The target was the sulfur carrier subunit of molybdopterin synthase from Methanobacteriales, a small protein that delivers sulfur during molybdenum cofactor synthesis. The site spanned helices and loops, mixing lysines and acidic residues with several glycines and a few hydrophobic side chains.

Target sequence: MVNVKFLARFRDITGKRSVSIEHNGSISDLMNTLTEKYGNEFKDALFDKKGNLRDYMKIIVNGEDVESNGGLESNVENNDEVVIFQTIAGG

The starting binder was a 123-residue nanobody: EVQLLESGGGEVQPGGSLRLSCAASGFTVSDRYMSWYRQAPGKQREWVSTIDTDGRIYYAESVKGRFTISRDNAKNTLYLQMSSLRAEDTAVYYCATRVLDPDSPHRVFVYYWGQGTLVTVKP

This is the structural model for those sequences.
């Protein structure tokens, strides 16, 4: 099971503070599962039209920024904690 | 129309080097999230490396320190420089790009794939 926590805007989008999801695969695959549950508003909040994670959005896996490790194509392991939130740029 | 054409594969001895190329048409490589994947016979396709539109670079742990992704915007070409090759690197290597799927509630991205180039590392 992968534990996903939602902060700020993503609590509004999902209606949840957290969910547990049975998942094996990449972070991109997890985003497919979450988009299926929460709709296009979820993916549009995270990604621009070119398919990049938006500059002000963060995906943190076990306390580490995904963009500092393997990016979206890196795997999520069983019992990993994933936190999704918007940062305040410049602020 | 998006098209990707890989080249540069071949046979190499263990410890050797190869440079793969991916010629792109229908888009500009610097405007896209560009990746290399590989698939060994009988195995699932696995991610190798990515360069995003901001120039950030990512590697799978199995290739980190041995492979280098780069692009040449003037030639509209993505590269994978492979060194210290091992038998387990034998695979068909694929170039890929992706874009956001704005209409599907079931997937985030649409992927486009090349036809692949074979790399064989002799035992």
């Amino acid at each position: 099971m992968v534990n996903v926590k939602f902060l700020a805007r993503f609590r509004d989008i999902t209606g949840k503070r957290s969910v547990s999801i049975e998942h094996n695969g990449s972070i991109s695959d997890l985003m497919n599962t979450l988009t299926e549950k929460y709709g296009n508003e979820f993916k549009d909040a995270l990604f621009d039209k070119k398919g990049n994670l938006r500059d002000y959005m963060k995906i943190i896996v076990n306390g580490e920024d995904v963009e500092s490790n393997g990016g979206l194509e890196s795997n999520v392991e069983n019992n990993d904690e994933v936190v999704i939130f918007q940062t305040i740029a410049g602020g | 129309e998006v098209q990707l054409l890989e080249s540069g594969g071949g046979e190499v001895q263990p410890g050797g080097s190869l440079r793969l190329s991916c010629a792109a048409s229908g888009f500009t490589v610097s405007d896209r999230y560009m990746s290399w994947y590989r698939q060994a016979p009988g195995k699932q396709r696995e991610w190798v490396s990515t360069i995003d539109t901001d120039g950030r670079i990512y590697y799978a742990e199995s290739v980190k320190g041995r492979f280098t992704i780069s692009r040449d915007n003037a030639k509209n070409t993505l590269y994978l420089q492979m060194s210290s090759l091992r038998a387990e690197d034998t695979a068909v290597y694929y170039c890929a790009t992706r874009v956001l799927d704005p209409d599907s509630p079931h997937r985030v991205f649409v992927y486009y794939w090349g036809q692949g180039t074979l790399v064989t590392v002799k035992p």

All structures and outcomes described here were computed, and none was measured. Numbering runs sequentially along each chain, without an antibody scheme. Target residues are always identified as such, and all others belong to the binder. Each variant was built on the baseline, the best design up to that point, and compared with it.

The first variant was Y58A/H106V/V108L. In CDR2, Y58 lay against target E67, G70 and G71. In CDR3, H106 touched target E36, and V108 sat among target M31, N32, K43 and F47. In summary, the swaps were a predicted setback. The variant could not be placed reliably on the target, so its contacts could not show which swap was responsible.

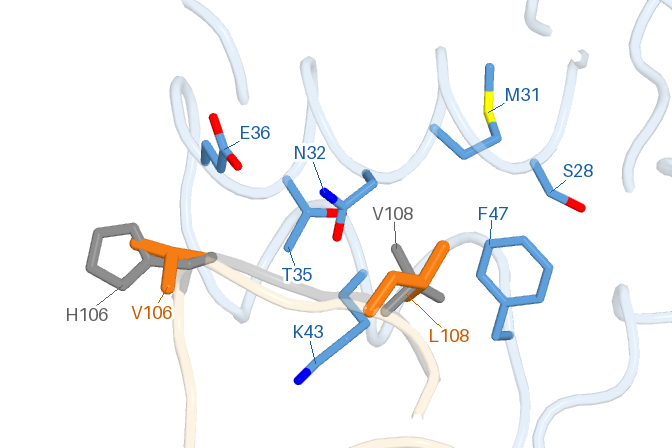
V108L and H106V are shown with old side chains in gray, new ones in orange and target residues, including M31, E36 and F47, in blue. In every panel, a dashed line is a polar contact in that particular model; a bond that most other predictions lack is treated as absent in the text.

D31T/D54R/P102N altered three peripheral positions. D31 grazed target K50, D54 sat near the like charge of target D55, and P102 brushed target N40 and K43. Modeling suggested that the binder lost affinity. No dependable pose emerged, and any benefit from removing the charge repulsion was apparently outweighed.

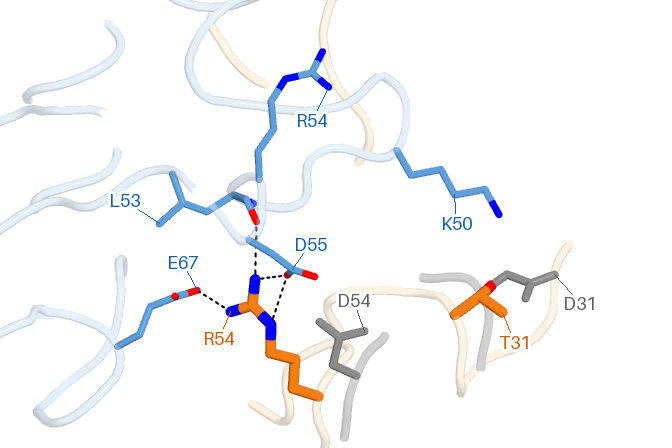
D54R and D31T are shown near target K50, D55 and E67.

Y58T, on its own, removed the ring that rested on target E67, G70 and G71. This variant was predicted to be a worse binder than the baseline. Its placement was uncertain, but glycines leave their backbone open to a flat ring, and threonine was probably too short to cover that surface.

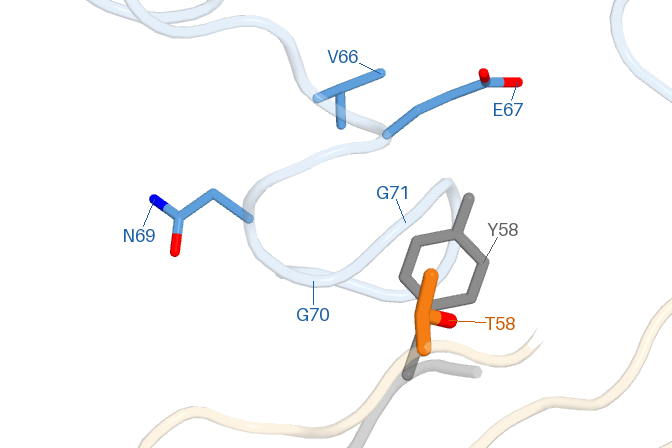
Y58T is shown beside target E67, G70 and G71.

Y33W/T50R/L100W enlarged three side chains. Y33 in CDR1 leaned on target E73, T50 in CDR2 just reached the same glutamate, and L100 in CDR3 met target F47 and K49. The bottom line was poorer predicted binding. Crowding was a plausible cause, though there was no trustworthy pose to confirm it.

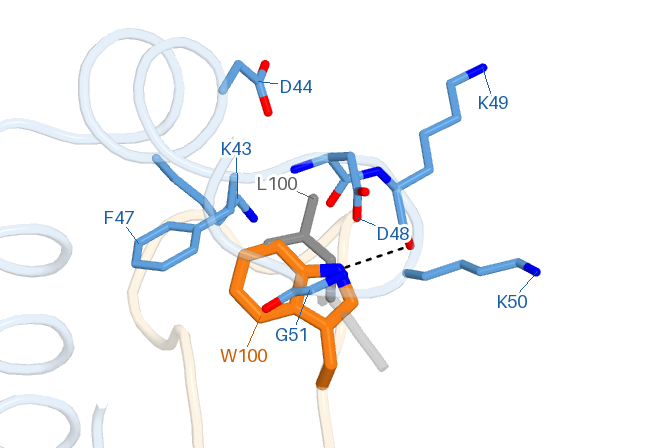
L100W is shown with target K43, F47 and K49.

In Y33N/D52R/H106G, the outgoing Y33 and H106 touched target E73 and E36, respectively, while D52 in CDR2 had no steady partner. The model indicated impaired binding. The new contacts were unresolved. Glycine may have loosened CDR3, but its effect could not be separated from the others.

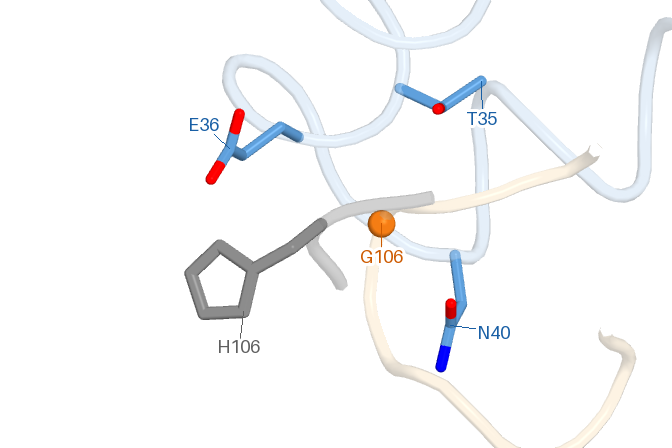
H106G is shown near target T35, E36 and N40.

R107S changed a CDR3 residue whose backbone hydrogen-bonded to target K43. The swap amounted to a predicted setback, and the starting design remained the baseline. No clear binding mode was found. Since serine can make the same backbone bond, the arginine side chain may have contributed through loop shape or charge.

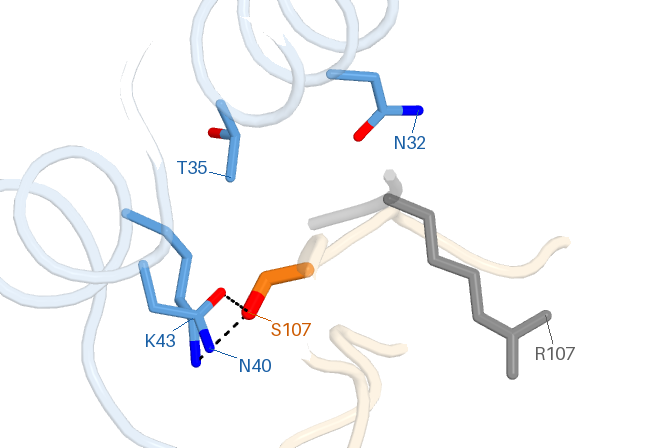
R107S is shown with target N32, T35 and K43.

D52N/T53S/L100F combined milder changes. D52 lacked a stable contact, T53 hydrogen-bonded to target N52, and L100 lay on target F47 and K49. The variant was a better predicted binder and became the baseline. F100 spread across target K43, K49, K50 and G51, while neither new CDR2 residue held a steady contact. Elsewhere, R98 in CDR3 gained packing with target L72 and lost a hydrogen bond to target S28. The interface seemed to have resettled, and no single swap could take the credit.

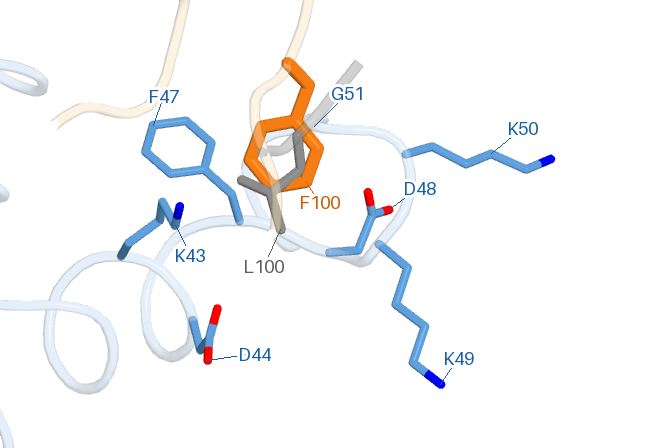
L100F is shown against target K43, K49, K50 and G51.

F100A then removed the ring lying across target K43, K49, K50 and G51. The net result was improved predicted binding, and the swap was kept. A100 touched only target K50, but R56 and Y58 in CDR2 gained hydrogen bonds to the backbone of target E67, and P102 reached target K49. In this setting, a smaller side chain may have let the binder sit better elsewhere.

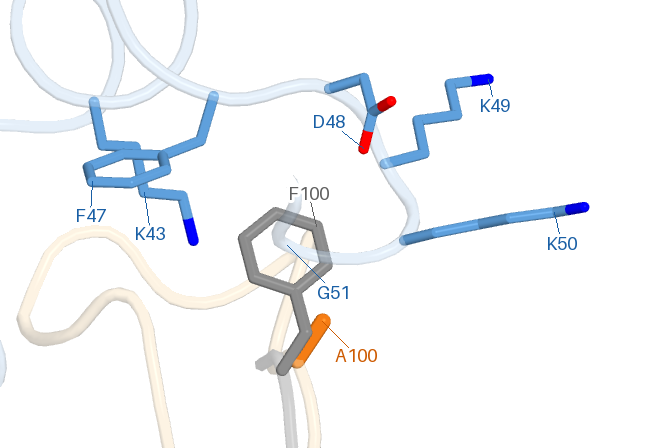
F100A is shown near target F47, K49 and K50.

Y33H replaced a tyrosine that by now only skimmed target N52 and E73. The model reported improved binding, and H33 joined the baseline. It formed a hydrogen bond to target N52, suggesting that the smaller ring placed a polar atom where the tyrosine could not.

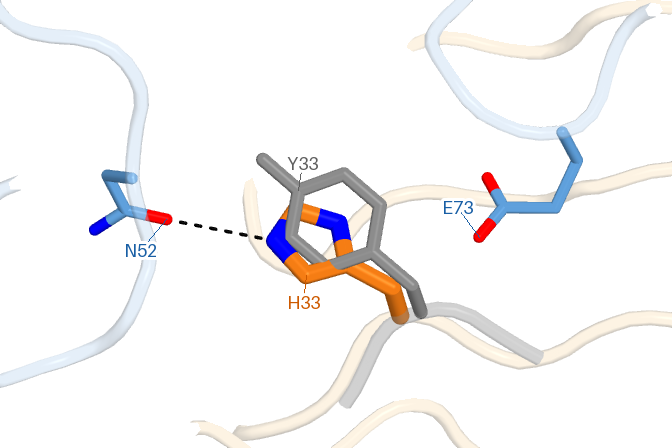
Y33H is shown with target N52 and E73.

Y111H made the same exchange in CDR3, where Y111 rested on target S28 and hydrogen-bonded to both target S28 and E73. Overall, this was a predicted setback, so Y111 stayed. Histidine kept the contacts with target S28 but not the bond to target E73, and H33 lost its bond to target N52. The reach of the tyrosine hydroxyl was probably needed to link both partners.

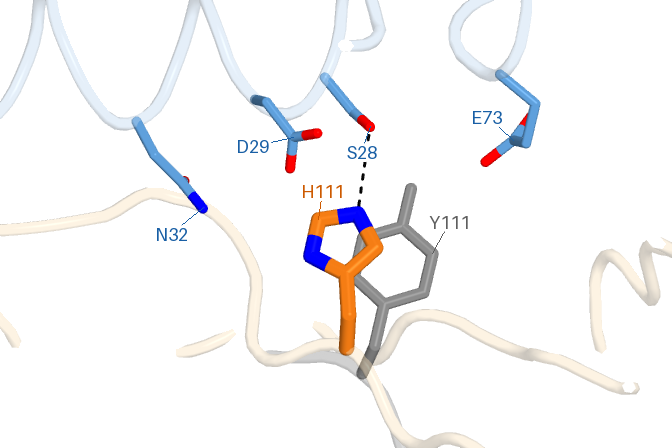
Y111H is shown beside target S28 and E73.

A100F/P102D/V108A reworked CDR3. A100 touched target K50, while P102 touched target K49 and made a backbone hydrogen bond to target K43. V108 contacted target M31, K43 and F47, with a backbone bond to target N32. Modeling suggested a large gain in affinity, and all three swaps were carried forward.

F100 now lay against target K43, F47, K49 and G51. D102 formed a salt bridge with target K49, despite the nearby like charge of target D44. A108 kept the backbone bond and the contact with target K43. Beyond CDR3, H33 bonded to the backbone of target K50, and S53 to target N52. Because removing F100 had helped earlier, its value seemed to depend on its neighbors. Trimming V108 may have opened room for the ring at target F47, although the salt bridge could also explain the gain.

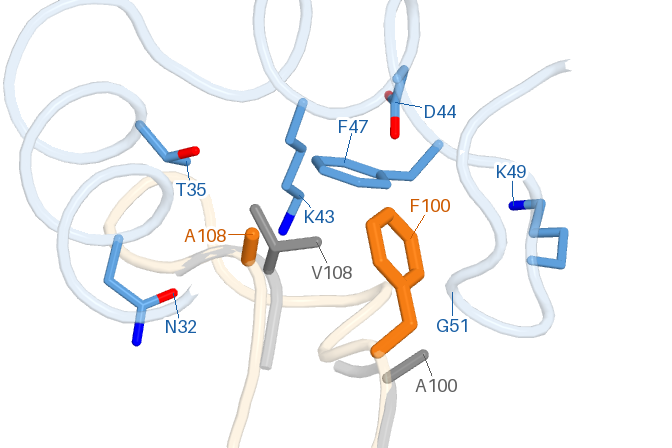
A100F and V108A are shown among target N32, K43, F47 and K49.

T50K/S53T/F100L changed two hydrogen-bonding residues, T50 at target E73 and S53 at target N52, along with the ring on target K43, F47, K49 and G51. The variant was predicted to bind far worse than the baseline. The binder's K50 made a salt bridge with target E73, but T53 scarcely reached target N52, and L100 retained only target K49. The new charge pair apparently could not repay the lost packing and hydrogen bonds.

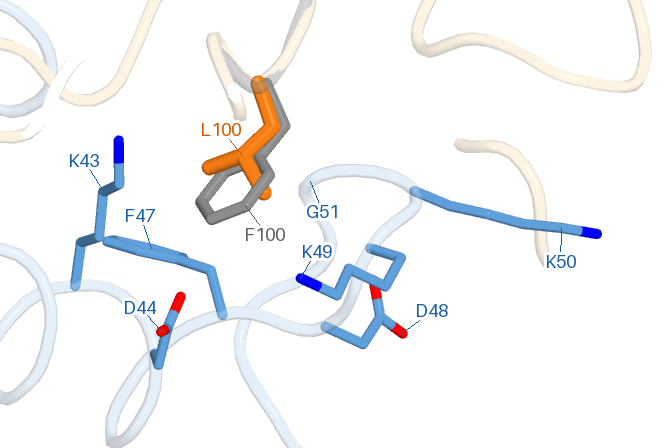
F100L is shown with target K43, F47, K49 and G51.

H106P replaced a histidine that both leaned on and hydrogen-bonded to target E36. The upshot was much poorer predicted binding. Proline touched target T35 and made a backbone-to-backbone bond with target E36, but H33 and R98 lost their bonds to the backbone of target K50 and G51, respectively. Besides removing a polar side chain, the swap may have shifted CDR3 enough to disturb distant contacts.

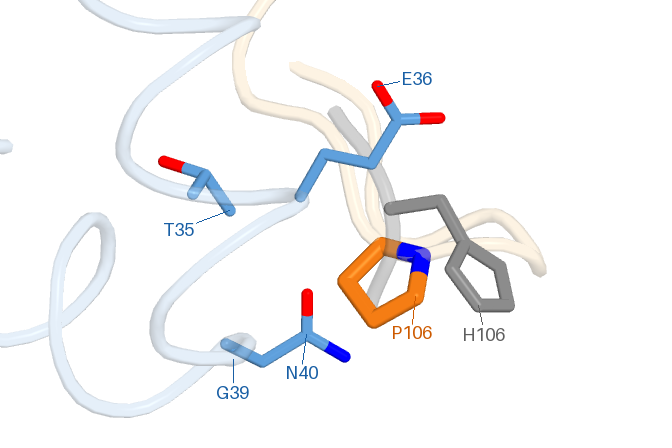
H106P is shown near target T35 and E36.

Y58R/F100L/H106K exchanged three rings. Y58 covered target E67 and N69 through G71, F100 met target K43, F47, K49 and G51, and H106 bonded to target E36. The model pointed to severely impaired binding. R58 kept much of the tyrosine's packing and added a salt bridge with target E67. However, L100 again touched only target K49, and K106 held target E36 through backbone alone. The CDR3 losses were a plausible cause, though none was isolated.

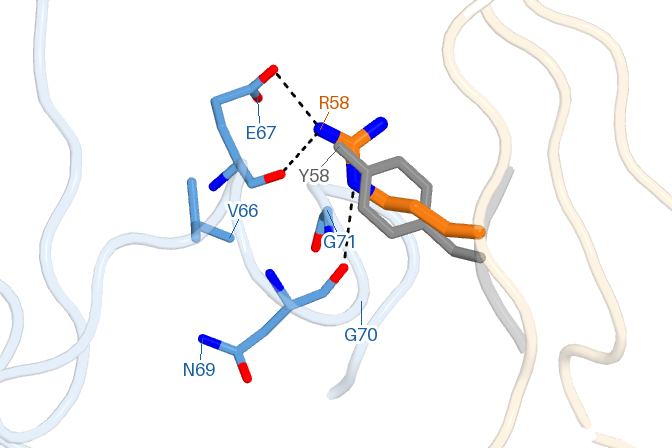
Y58R is shown against target E67, N69, G70 and G71.

In D54T/R56N/D101Y, the outgoing D54 sat near the like charge of target E67, R56 formed a salt bridge with that glutamate, and D101 in CDR3 bonded through its backbone to target K43. In sum, the swaps were a large predicted setback. Y101 preserved the backbone bond, T54 grazed target N52, and N56 found no steady partner. Losing the salt bridge probably cost more than relieving the repulsion returned.

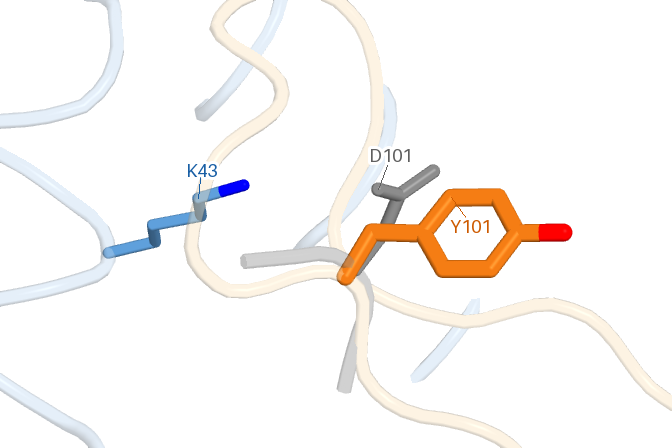
D101Y is shown beside target K43.

T50Q/Y58F/Y111F removed three hydroxyl groups. T50 hydrogen-bonded to target E73, Y58 to the backbone of target E67, and Y111 to target S28 and E73. Modeling suggested a large loss of affinity. No reliable pose was obtained, but since both rings survived, the lost hydroxyls or the longer glutamine were likely causes.

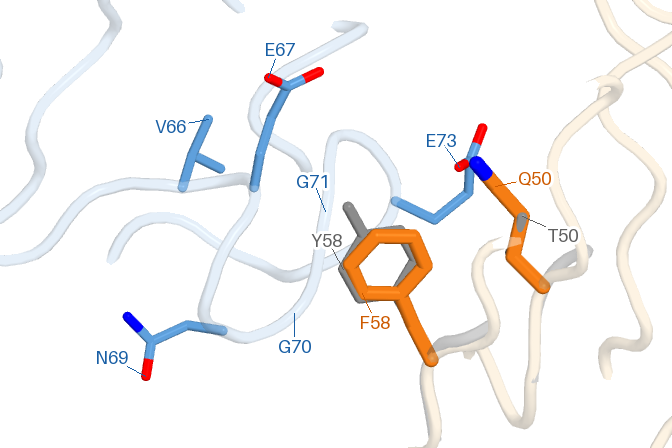
Y58F and T50Q are laid onto the baseline's pose, near target E67, G70 and E73.

The best design overall was the one produced by A100F/P102D/V108A. Relative to the start it carried Y33H/D52N/T53S/L100F/P102D/V108A, and it was predicted to bind far better, with a confidently modeled interface.

Final sequence: EVQLLESGGGEVQPGGSLRLSCAASGFTVSDRHMSWYRQAPGKQREWVSTINSDGRIYYAESVKGRFTISRDNAKNTLYLQMSSLRAEDTAVYYCATRVFDDDSPHRAFVYYWGQGTLVTVKP

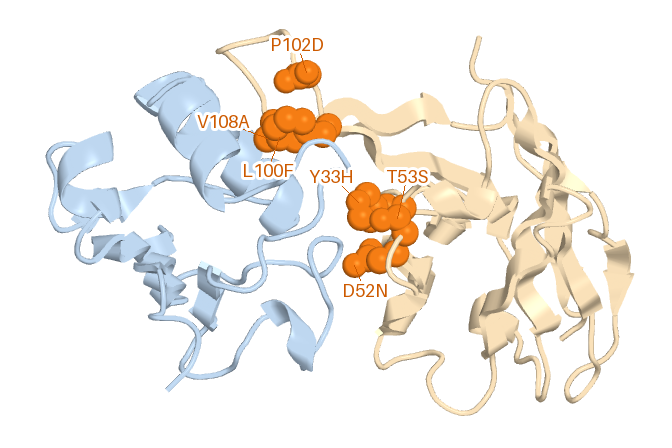
The final complex is shown with the target in pale blue, the binder in pale orange and the side chains that differ from the start as orange spheres.

Around target K43, F47 and K49, the predictions favored phenylalanine at binder position 100 together with aspartate at 102 and a small residue at 108. These were best treated as a set, since alanine beat phenylalanine at 100 while P102 and V108 remained. F109, never varied, covered the hydrophobic target residues M31, F47 and L72, and the CDR3 backbone bonded to target N32 and K43. Histidine at 106, facing target E36, and arginine at 107 were preferred in every comparison made.

Elsewhere, the predictions favored well-placed polar groups: compact H33 and S53 at target N52, positive R56 at target E67, and T50, R98 and Y111 around target E73. The flat rings of Y58 and framework W47 covered the loop around target G70. The clearest things to avoid were threonine at 58, proline at 106, serine at 107 and histidine at 111, each of which lowered predicted binding on its own. Combined swaps also argued against returning to leucine at 100, giving up the R56 salt bridge or stripping the interface hydroxyls, and no added salt bridge rescued predicted binding when packing and hydrogen bonds were lost alongside it.